Client: The target is a prophage protein from Enterobacteriaceae, possibly one domain of it, and the binder is a minibinder of 89 residues.
Target sequence: MNDSTVVKEYRRAKLRAAASAIELAITAMEDLINDYDREHTKFSGCHPRQGHASTLRQMQQIHKALKRGRT
Starting binder, our first reference: MSEVFDIILAAYREIFRDLSELSTMKPSNESEAELLKQLDKVAKRSRRTMAELERLAGNPESEEFRKTLADLFNQIEEEADIIEKLDKQ

Backbone model:
């Protein structure tokens, strides 16, 4: 058995598990932003949606980074 | 609102656990040994940042929570970069 191949497969499995975890967080943040958009048209100016959108973009970047390894 | 942040915290907990496990693997060569050492350093930092984030979870609208989340985010990205280098070995 090739120990190098086993190690690479293990790392890929852990990267896939991490990517799946961040997918759950991304979905939760998307739902939060959608709920906010549905419920709020009264307030103008700075509002929390912009901060959440920035966080979502960061999560999407991490998701992409975690998946850069071949599946 | 707080349910969303609970989900986010749970996700980062799982990411932390999985990436920390990678830092404990045996290196195949000196290049991998150095990268795993760097990964371990960042993972230990992220453990402290994660603990602070959980302490602040009662006030997810606070500036301290947002700053700490951004710190953890940068640390996860740093870890991902190290792992990409490991994949190139």
């Amino acid at each position: 058995m090739n120990d190098s191949t086993v190690v690479k497969e293990y790392r890929r499995a852990k990267l896939r598990a991490a990517a799946s975890a961040i997918e759950l967080a991304i979905t939760a943040m998307e739902d939060l932003i959608n709920d906010y958009d549905r419920e709020h048209t009264k307030f103008s100016g700075c509002h929390p949606r912009q901060g959440h959108a920035s966080t979502l973009r960061q999560m999407q970047q991490i998701h992409k980074a975690l998946k850069r390894g071949r599946t | 609102m707080s349910e969303v942040f609970d989900i986010i915290l749970a996700a980062y907990r799982e990411i932390f656990r999985d990436l920390s496990e990678l830092s404990t693997m045996k290196p195949s060569n000196e290049s991998e040994a150095e990268l795993l050492k760097q990964l371990d350093k960042v993972a230990k930092r992220s453990r402290r940042t994660m603990a602070e984030l959980e302490r602040l979870a009662g006030n997810p609208e606070s500036e301290e929570f947002r700053k700490t989340l951004a710190d953890l985010f940068n640390q996860i990205e740093e870890e991902a970069d190290i792992i990409e280098k490991l994949d190139k070995q």
Every structure and every effect on binding discussed here is computed, taken from how a structure prediction model scores the interface, and none is measured. Could F73L with A80Y, both on the binder's helix 3, give it a tighter hold on the target?

Consultant: No, a looser hold is predicted, so the reference stands. In the reference, F73 lies against target residues Q58, M59 and I62, and A80 sits on the target's A65. The mutant's complex isn't placed reliably, so its new contacts can't be read. One possible reason is size: tyrosine is far bulkier than the alanine it replaces beside A65. The two replacements came together, so neither can be blamed alone.

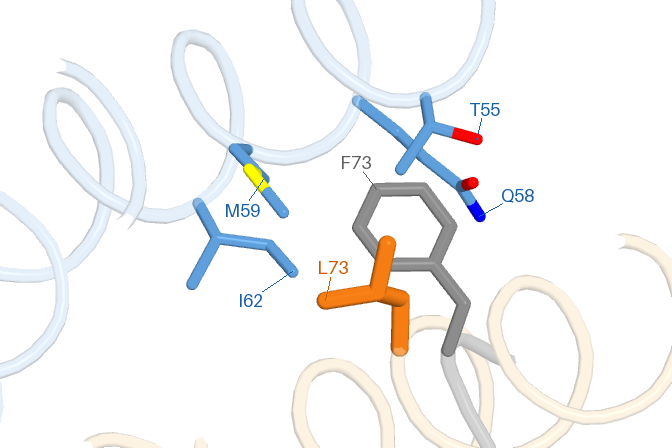
Close-up of F73L near target residues T55, Q58, M59 and I62, with the old side chain gray, the new one orange and the target blue. Here and below, any dashes link polar atoms that lie close in one sampled model; the discussion ignores those that don't recur across predictions.

Client: Is it true that L86M, near the end of helix 3, would leave binding to the target unaffected?

Consultant: Yes, essentially unaffected, by prediction; the reference keeps its leucine. L86 packs against the target's R11, and M86 does the same. Both side chains are uncharged, oily and similar in size, which probably explains the tie.

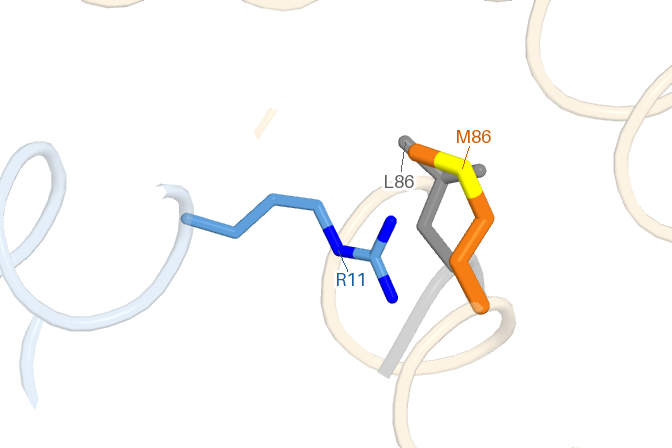
Close-up of L86M beside the target's R11.

Client: Does pairing D81E with I83Y, again on helix 3, make this a weaker binder of the target?

Consultant: Yes, weaker, according to the prediction, and the reference is unchanged. D81 forms a salt bridge with the target's R68, while I83 packs on the target's L15. The model settles on no dependable arrangement for the mutant. Glutamate keeps the negative charge, so the likelier trouble is tyrosine, larger and more polar than the isoleucine that met L15. That remains a guess, since the pair was never split.

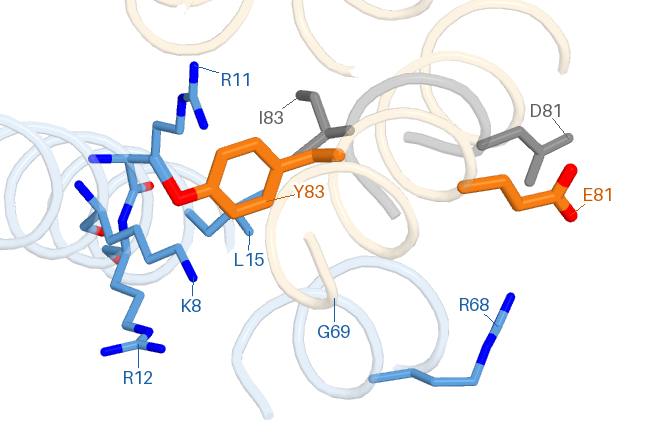
Close-up of I83Y and D81E, with target residues K8, R11, R12, L15, R68 and G69.

Client: Statement: F73Y plus E77D would impair recognition of the target. True?

Consultant: True, recognition is predicted to be badly impaired, and the reference holds. F73 has the contacts already described, with Q58, M59 and I62 of the target. E77, one helical turn further on, has no steady partner there. The mutant's pose is too uncertain to show what replaced them. Tyrosine keeps the aromatic ring and aspartate keeps the charge, so the contacts don't account for so large a loss.

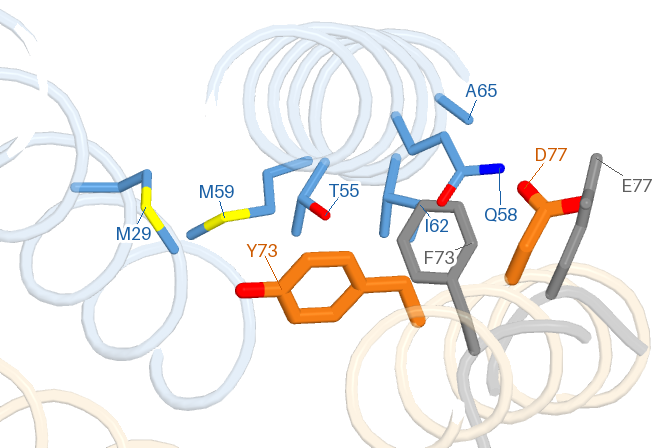
Close-up of F73Y and E77D, with target residues M29, T55, Q58, M59, I62 and A65.

Client: Could A11F on helix 1, combined with F73Y, give the binder a tighter hold on the target?

Consultant: No, a much looser hold is predicted. The reference stays. A11 is a small residue resting on the target's A21, and F73 is the helix 3 residue that meets Q58, M59 and I62. Again the model can't position the complex with confidence. Phenylalanine may simply be too big where alanine faces alanine, but F73Y is also present, so the cause stays open.

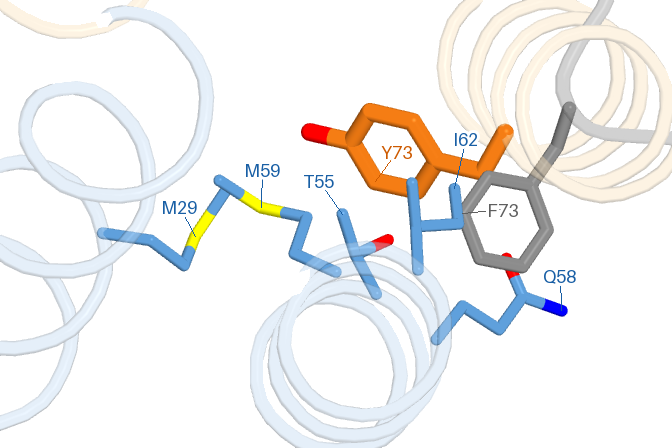
Close-up of F73Y, with target residues M29, T55, Q58, M59 and I62.

Client: Is it true that I7K and I8Y, neighbors on helix 1, would leave binding to the target unaffected?

Consultant: No, binding is predicted to drop, and the reference is kept. I7 packs on the target's A28, and I8 on its A25 and M59. Those are oily surroundings, and lysine brings a positive charge into them, which is a plausible reason for the loss. Tyrosine's extra bulk could contribute too. With no trustworthy pose for the mutant, the two effects can't be separated.

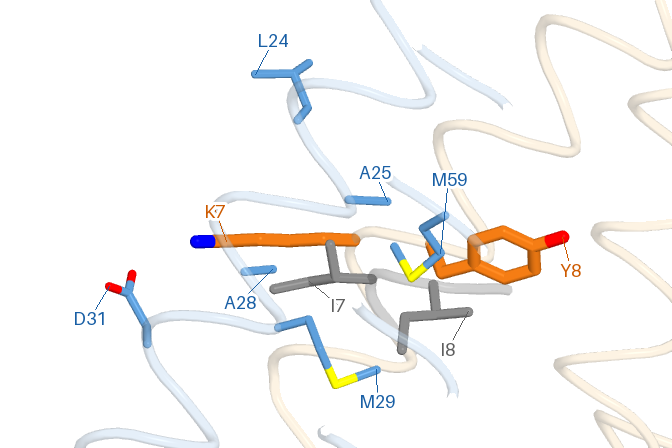
Close-up of I8Y and I7K, with target residues L24, A25, A28, M29, D31 and M59.

Client: Does the pair Y12F and I15L, further along helix 1, make this a weaker binder of the target?

Consultant: Yes, far weaker in the prediction, so the reference remains. Y12 packs on the target's I22, and I15 on its A18 and I22. The replacements look mild: phenylalanine is tyrosine without the hydroxyl, and leucine has the same size and oiliness as isoleucine. Yet the predicted arrangement is no longer reliable. The known contacts don't explain why.

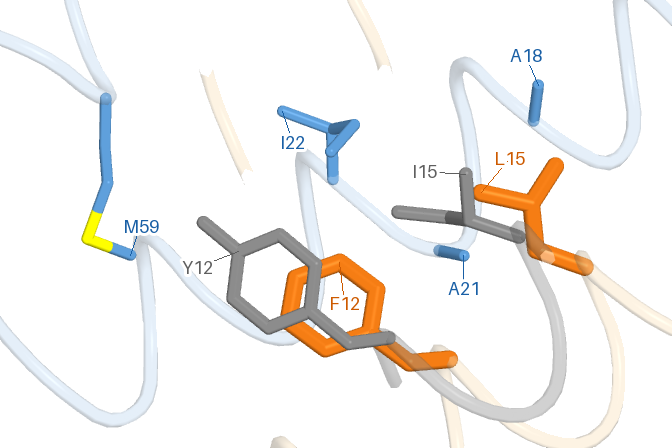
Close-up of I15L and Y12F, with target residues A18, A21, I22 and M59.

Client: Statement: R66A, a lone replacement on helix 3, would impair recognition of the target. True?

Consultant: True, recognition is predicted to be impaired, and the reference keeps R66. This is a surprise on contacts alone, because R66 touches nothing on the target steadily in the reference. The mutant's pose is unreliable as well. As a single replacement, R66A does carry the blame, but the contacts give no reason for it.

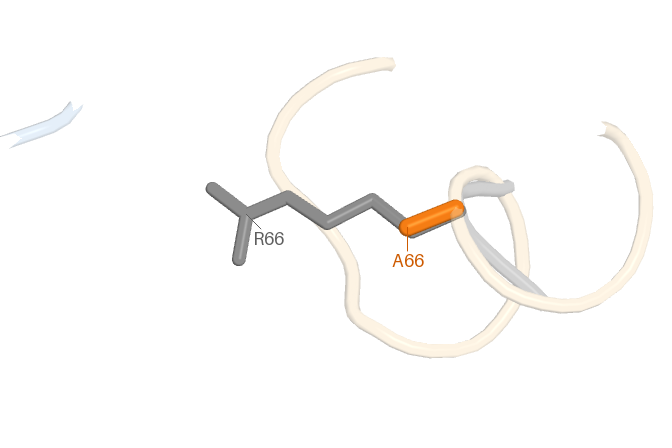
Close-up of R66A laid onto the earlier design's pose, where no target residue is close enough to be drawn.

Client: Could I8L together with I15H, on helix 1, give the binder a tighter hold on the target?

Consultant: No, the predicted hold is much looser, and the reference is retained. I8 packs on target residues A25 and M59, I15 on A18 and I22. Histidine is more polar than isoleucine, a likely poor match for the oily surface formed by A18 and I22. The leucine at position 8 is a gentler change, but its share can't be excluded, and the mutant has no dependable pose to inspect.

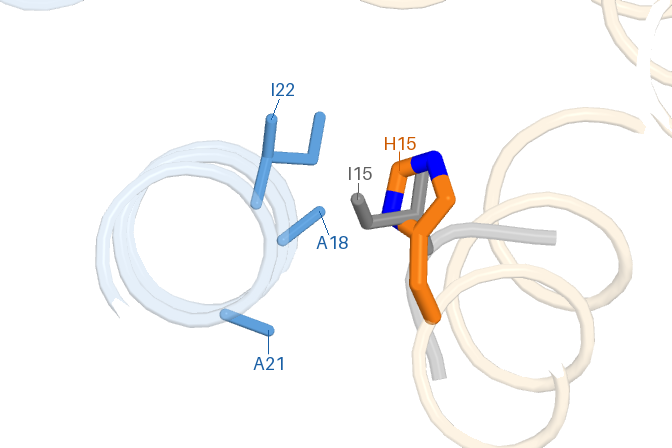
Close-up of I15H, with target residues A18, A21 and I22.

Client: Is it true that L22I on helix 1 and E84D on helix 3 would together leave binding to the target unaffected?

Consultant: No, binding is predicted to rise, and this mutant becomes the reference, carrying both replacements forward. L22 packed on the target's Y10, R11 and K14; I22 keeps R11 and K14 but gives up Y10. E84 had a salt bridge with the target's R68, and D84 now pairs with both R68 and R70. Nearby, the binder's D18 exchanges its salt bridge with K14 for a hydrogen bond to the backbone of A18. An acid facing two positive charges may be part of the gain, though the replacements weren't tested apart.

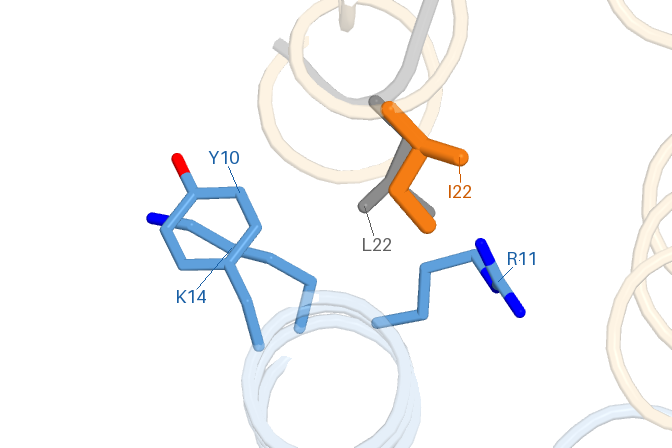
Close-up of L22I, with target residues Y10, R11 and K14.

Client: Does I22K, joined by I83S on helix 3, make this a weaker binder of the target?

Consultant: Yes, much weaker, the prediction says, so the reference stays put. I22 packs on the target's R11 and K14, and I83 on its L15. Lysine would place a positive charge beside two others, which should repel. Serine is also smaller and more polar than the isoleucine that covers L15. Either could matter, and the mutant's uncertain pose doesn't decide between them.

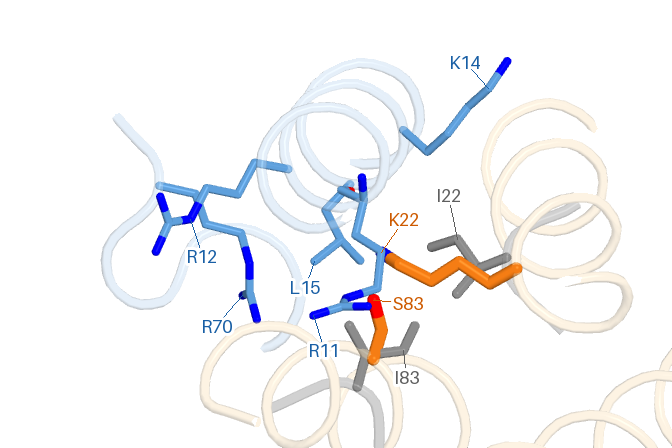
Close-up of I22K and I83S laid onto the earlier design's pose, with target residues R11, R12, K14, L15 and R70.

Client: Statement: F5V and I22D, both on helix 1, would impair recognition of the target. True?

Consultant: True, predicted recognition is impaired, and the reference doesn't change. F5 packs on the target's M29 and H52, whereas V5 has no steady contact. D22 might be expected to pair with R11 and K14, but it meets neither and only grazes Y10. The whole pose shifts, with packing gained by M1, I7 and I76 and lost by V4 and Y12. Valine's smaller size probably explains the empty spot at position 5; how much each replacement costs is unknown.

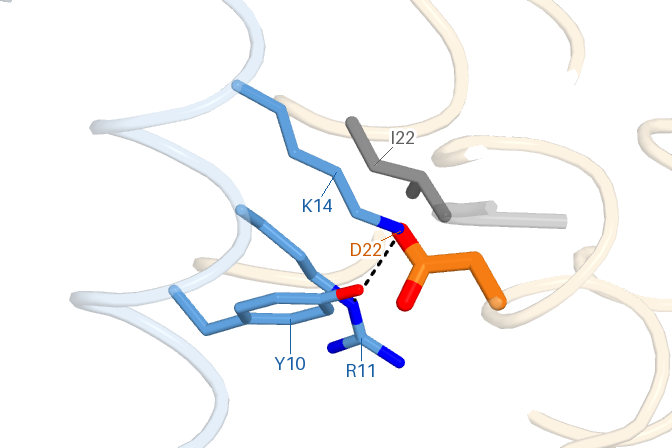
Close-up of I22D, with target residues Y10, R11 and K14.

Client: Could D18E on helix 1 give the binder a tighter hold on the target?

Consultant: No, the hold is predicted to stay similar, and the reference keeps D18. Aspartate packs on the target's K14 and hydrogen-bonds to the backbone of A18. Glutamate packs on K14 and A17 and forms a salt bridge with K14 instead. Both carry a negative charge next to a lysine, so one good contact seems to be traded for another.

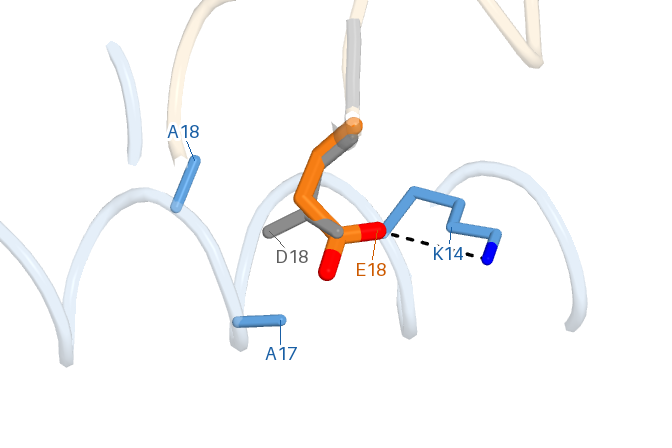
Close-up of D18E, with target residues K14, A17 and A18.

Client: Is it true that E21D, on helix 1, and M25Q, in the loop after it, would leave binding to the target unaffected?

Consultant: No, binding is predicted to rise, and the reference now takes in both replacements. E21 had a hydrogen bond to the target's Y10 and a salt bridge with K14; D21 keeps the salt bridge and packs on K14. M25 packed on V7 and Y10, while Q25 stays on Y10 and adds a hydrogen bond to R11. The backbone of the binder's D87 also gains a hydrogen bond to K8. Glutamine's polarity, which suits a charged neighbor like R11, may help, but the pair shares the credit.

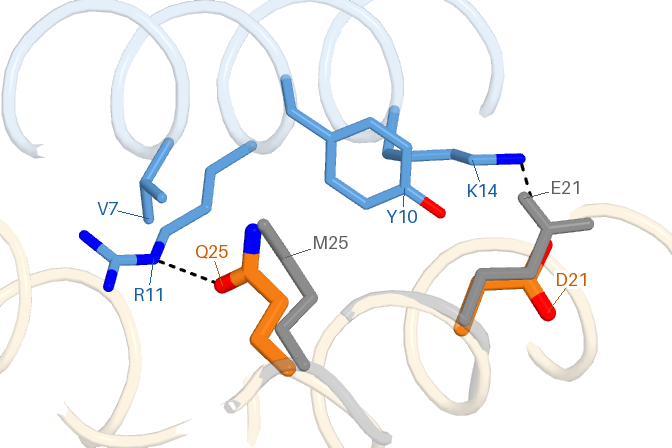
Close-up of M25Q and E21D, with target residues V7, Y10, R11 and K14.

Client: Does I15F on helix 1, with A70V on helix 3, make this a weaker binder of the target?

Consultant: Yes, far weaker, as predicted, and the reference is untouched. I15 packs on the target's A18 and I22; F15 keeps A18, picks up K14 and loses I22. V70 gains firm packing on Q58, where A70 had only a slight touch. Around them, F5 loses H52, Y12 loses I22 and E14 loses A21. Phenylalanine's greater bulk may disturb these neighbors, though A70V can't be cleared.

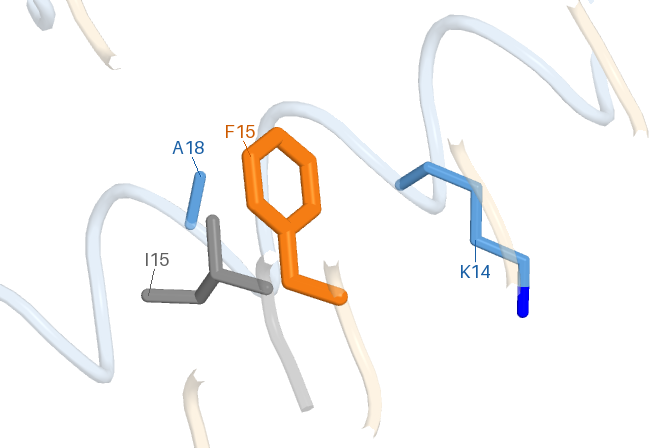
Close-up of I15F beside target residues K14 and A18, with the old binder laid onto the new pose.

Client: Statement: D18I on helix 1 and E77F on helix 3 would impair recognition of the target. True?

Consultant: True, recognition is predicted to be impaired; the reference remains as it was. I18 packs on the target's K14, A17 and A18, but the hydrogen bond to A18's backbone goes. F77 packs on Q61 and A65, which E77 only brushes. Elsewhere, D81 and D84 both lose their salt bridges with R68, and D21 no longer packs on K14. So the added oily contact doesn't appear to repay the lost polar and charged ones. Which replacement causes this is unclear.

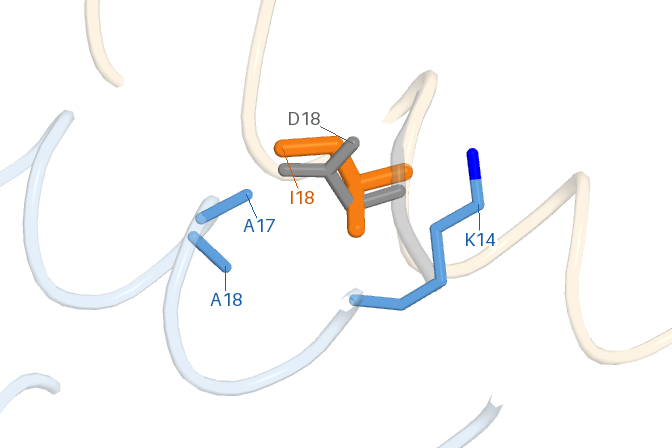
Close-up of D18I, with target residues K14, A17 and A18.

Client: Could E77M alone, on helix 3, give the binder a tighter hold on the target?

Consultant: Yes, a much tighter hold is predicted, and E77M joins the reference. E77 makes only slight contact with the target's Q61 and A65. M77 packs on both, and on I62 too. I7 also gains packing on L24, I22 on L15, and Q25 a hydrogen bond to the backbone of V7. Since this is the only replacement, the gain is its own. The likely reason is that an uncharged, oily side chain suits I62 and A65 better than a charged one.

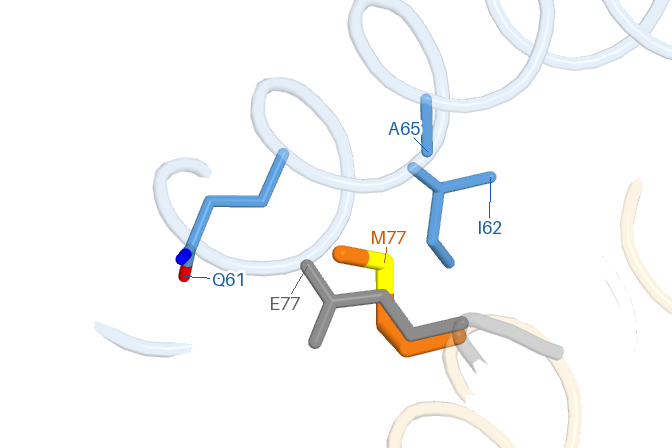
Close-up of E77M, with target residues Q61, I62 and A65.

Client: Is it true that A70S and F73N, both on helix 3, would leave binding to the target unaffected?

Consultant: Yes, essentially unaffected by prediction, so the reference keeps A70 and F73. S70 hydrogen-bonds to the target's Q58. N73 does so too, and still packs on Q58 and I62, though F73's contact with Q61 is lost. New hydrogen bonds may offset the lost packing, which includes F5 on M29, A11 on I22 and Y12 on I62.

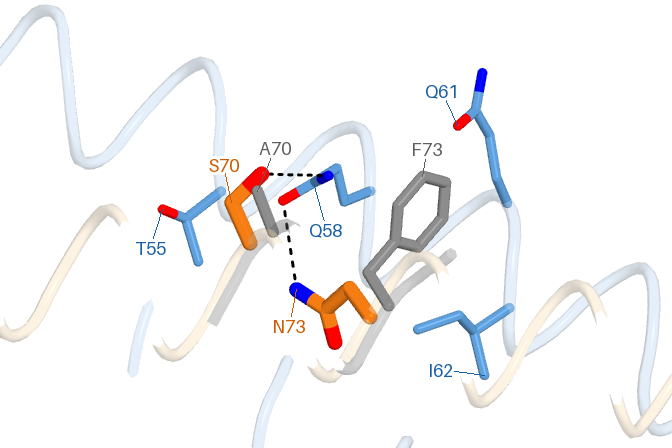
Close-up of F73N and A70S, with target residues T55, Q58, Q61 and I62.

Client: Which design comes out on top, and what does it carry?

Consultant: The reference with E77M does. It differs from the starting binder by E21D, L22I, M25Q, E77M and E84D, and its predicted binding is far stronger.
Final binder: MSEVFDIILAAYREIFRDLSDISTQKPSNESEAELLKQLDKVAKRSRRTMAELERLAGNPESEEFRKTLADLFNQIMEEADIIDKLDKQ

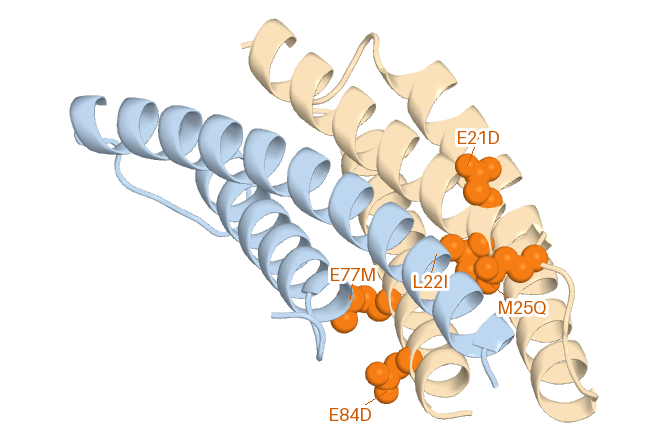
The whole final complex, with the target pale blue, the binder pale orange and the side chains that differ from the start shown as orange spheres.

Client: So what does this target want from a binder?

Consultant: The predictions favor an oily core with charged edges. On helix 1, V4, F5, I7, I8, A11, Y12 and I15 cover the target's stretch from A18 to L32, together with M59 and I62. Position 15 looks demanding: leucine, histidine and phenylalanine all did far worse, though always alongside another replacement. On helix 3, an oily side chain at 77 is the clearest single gain, with methionine the one to choose; phenylalanine there came in a losing pair. I83 should stay oily against L15, and leucine or methionine serves equally at 86.

The target's K14, R11, R68 and R70 call for acids at the rim: D18 or E18, D21, D81, D84 and D87. Position 22, in contrast, favors isoleucine over lysine or aspartate, and Q25 suits the polar edge near R11.

What to avoid is less certain, because most losses came in pairs: lysine at 7 or 22, and large side chains in place of A11 or A80. Position 73 gives no simple rule, as leucine and tyrosine appeared in losing pairs while asparagine, with A70S, held steady. R66 is worth keeping, since removing it alone weakened predicted binding, for reasons the contacts don't show.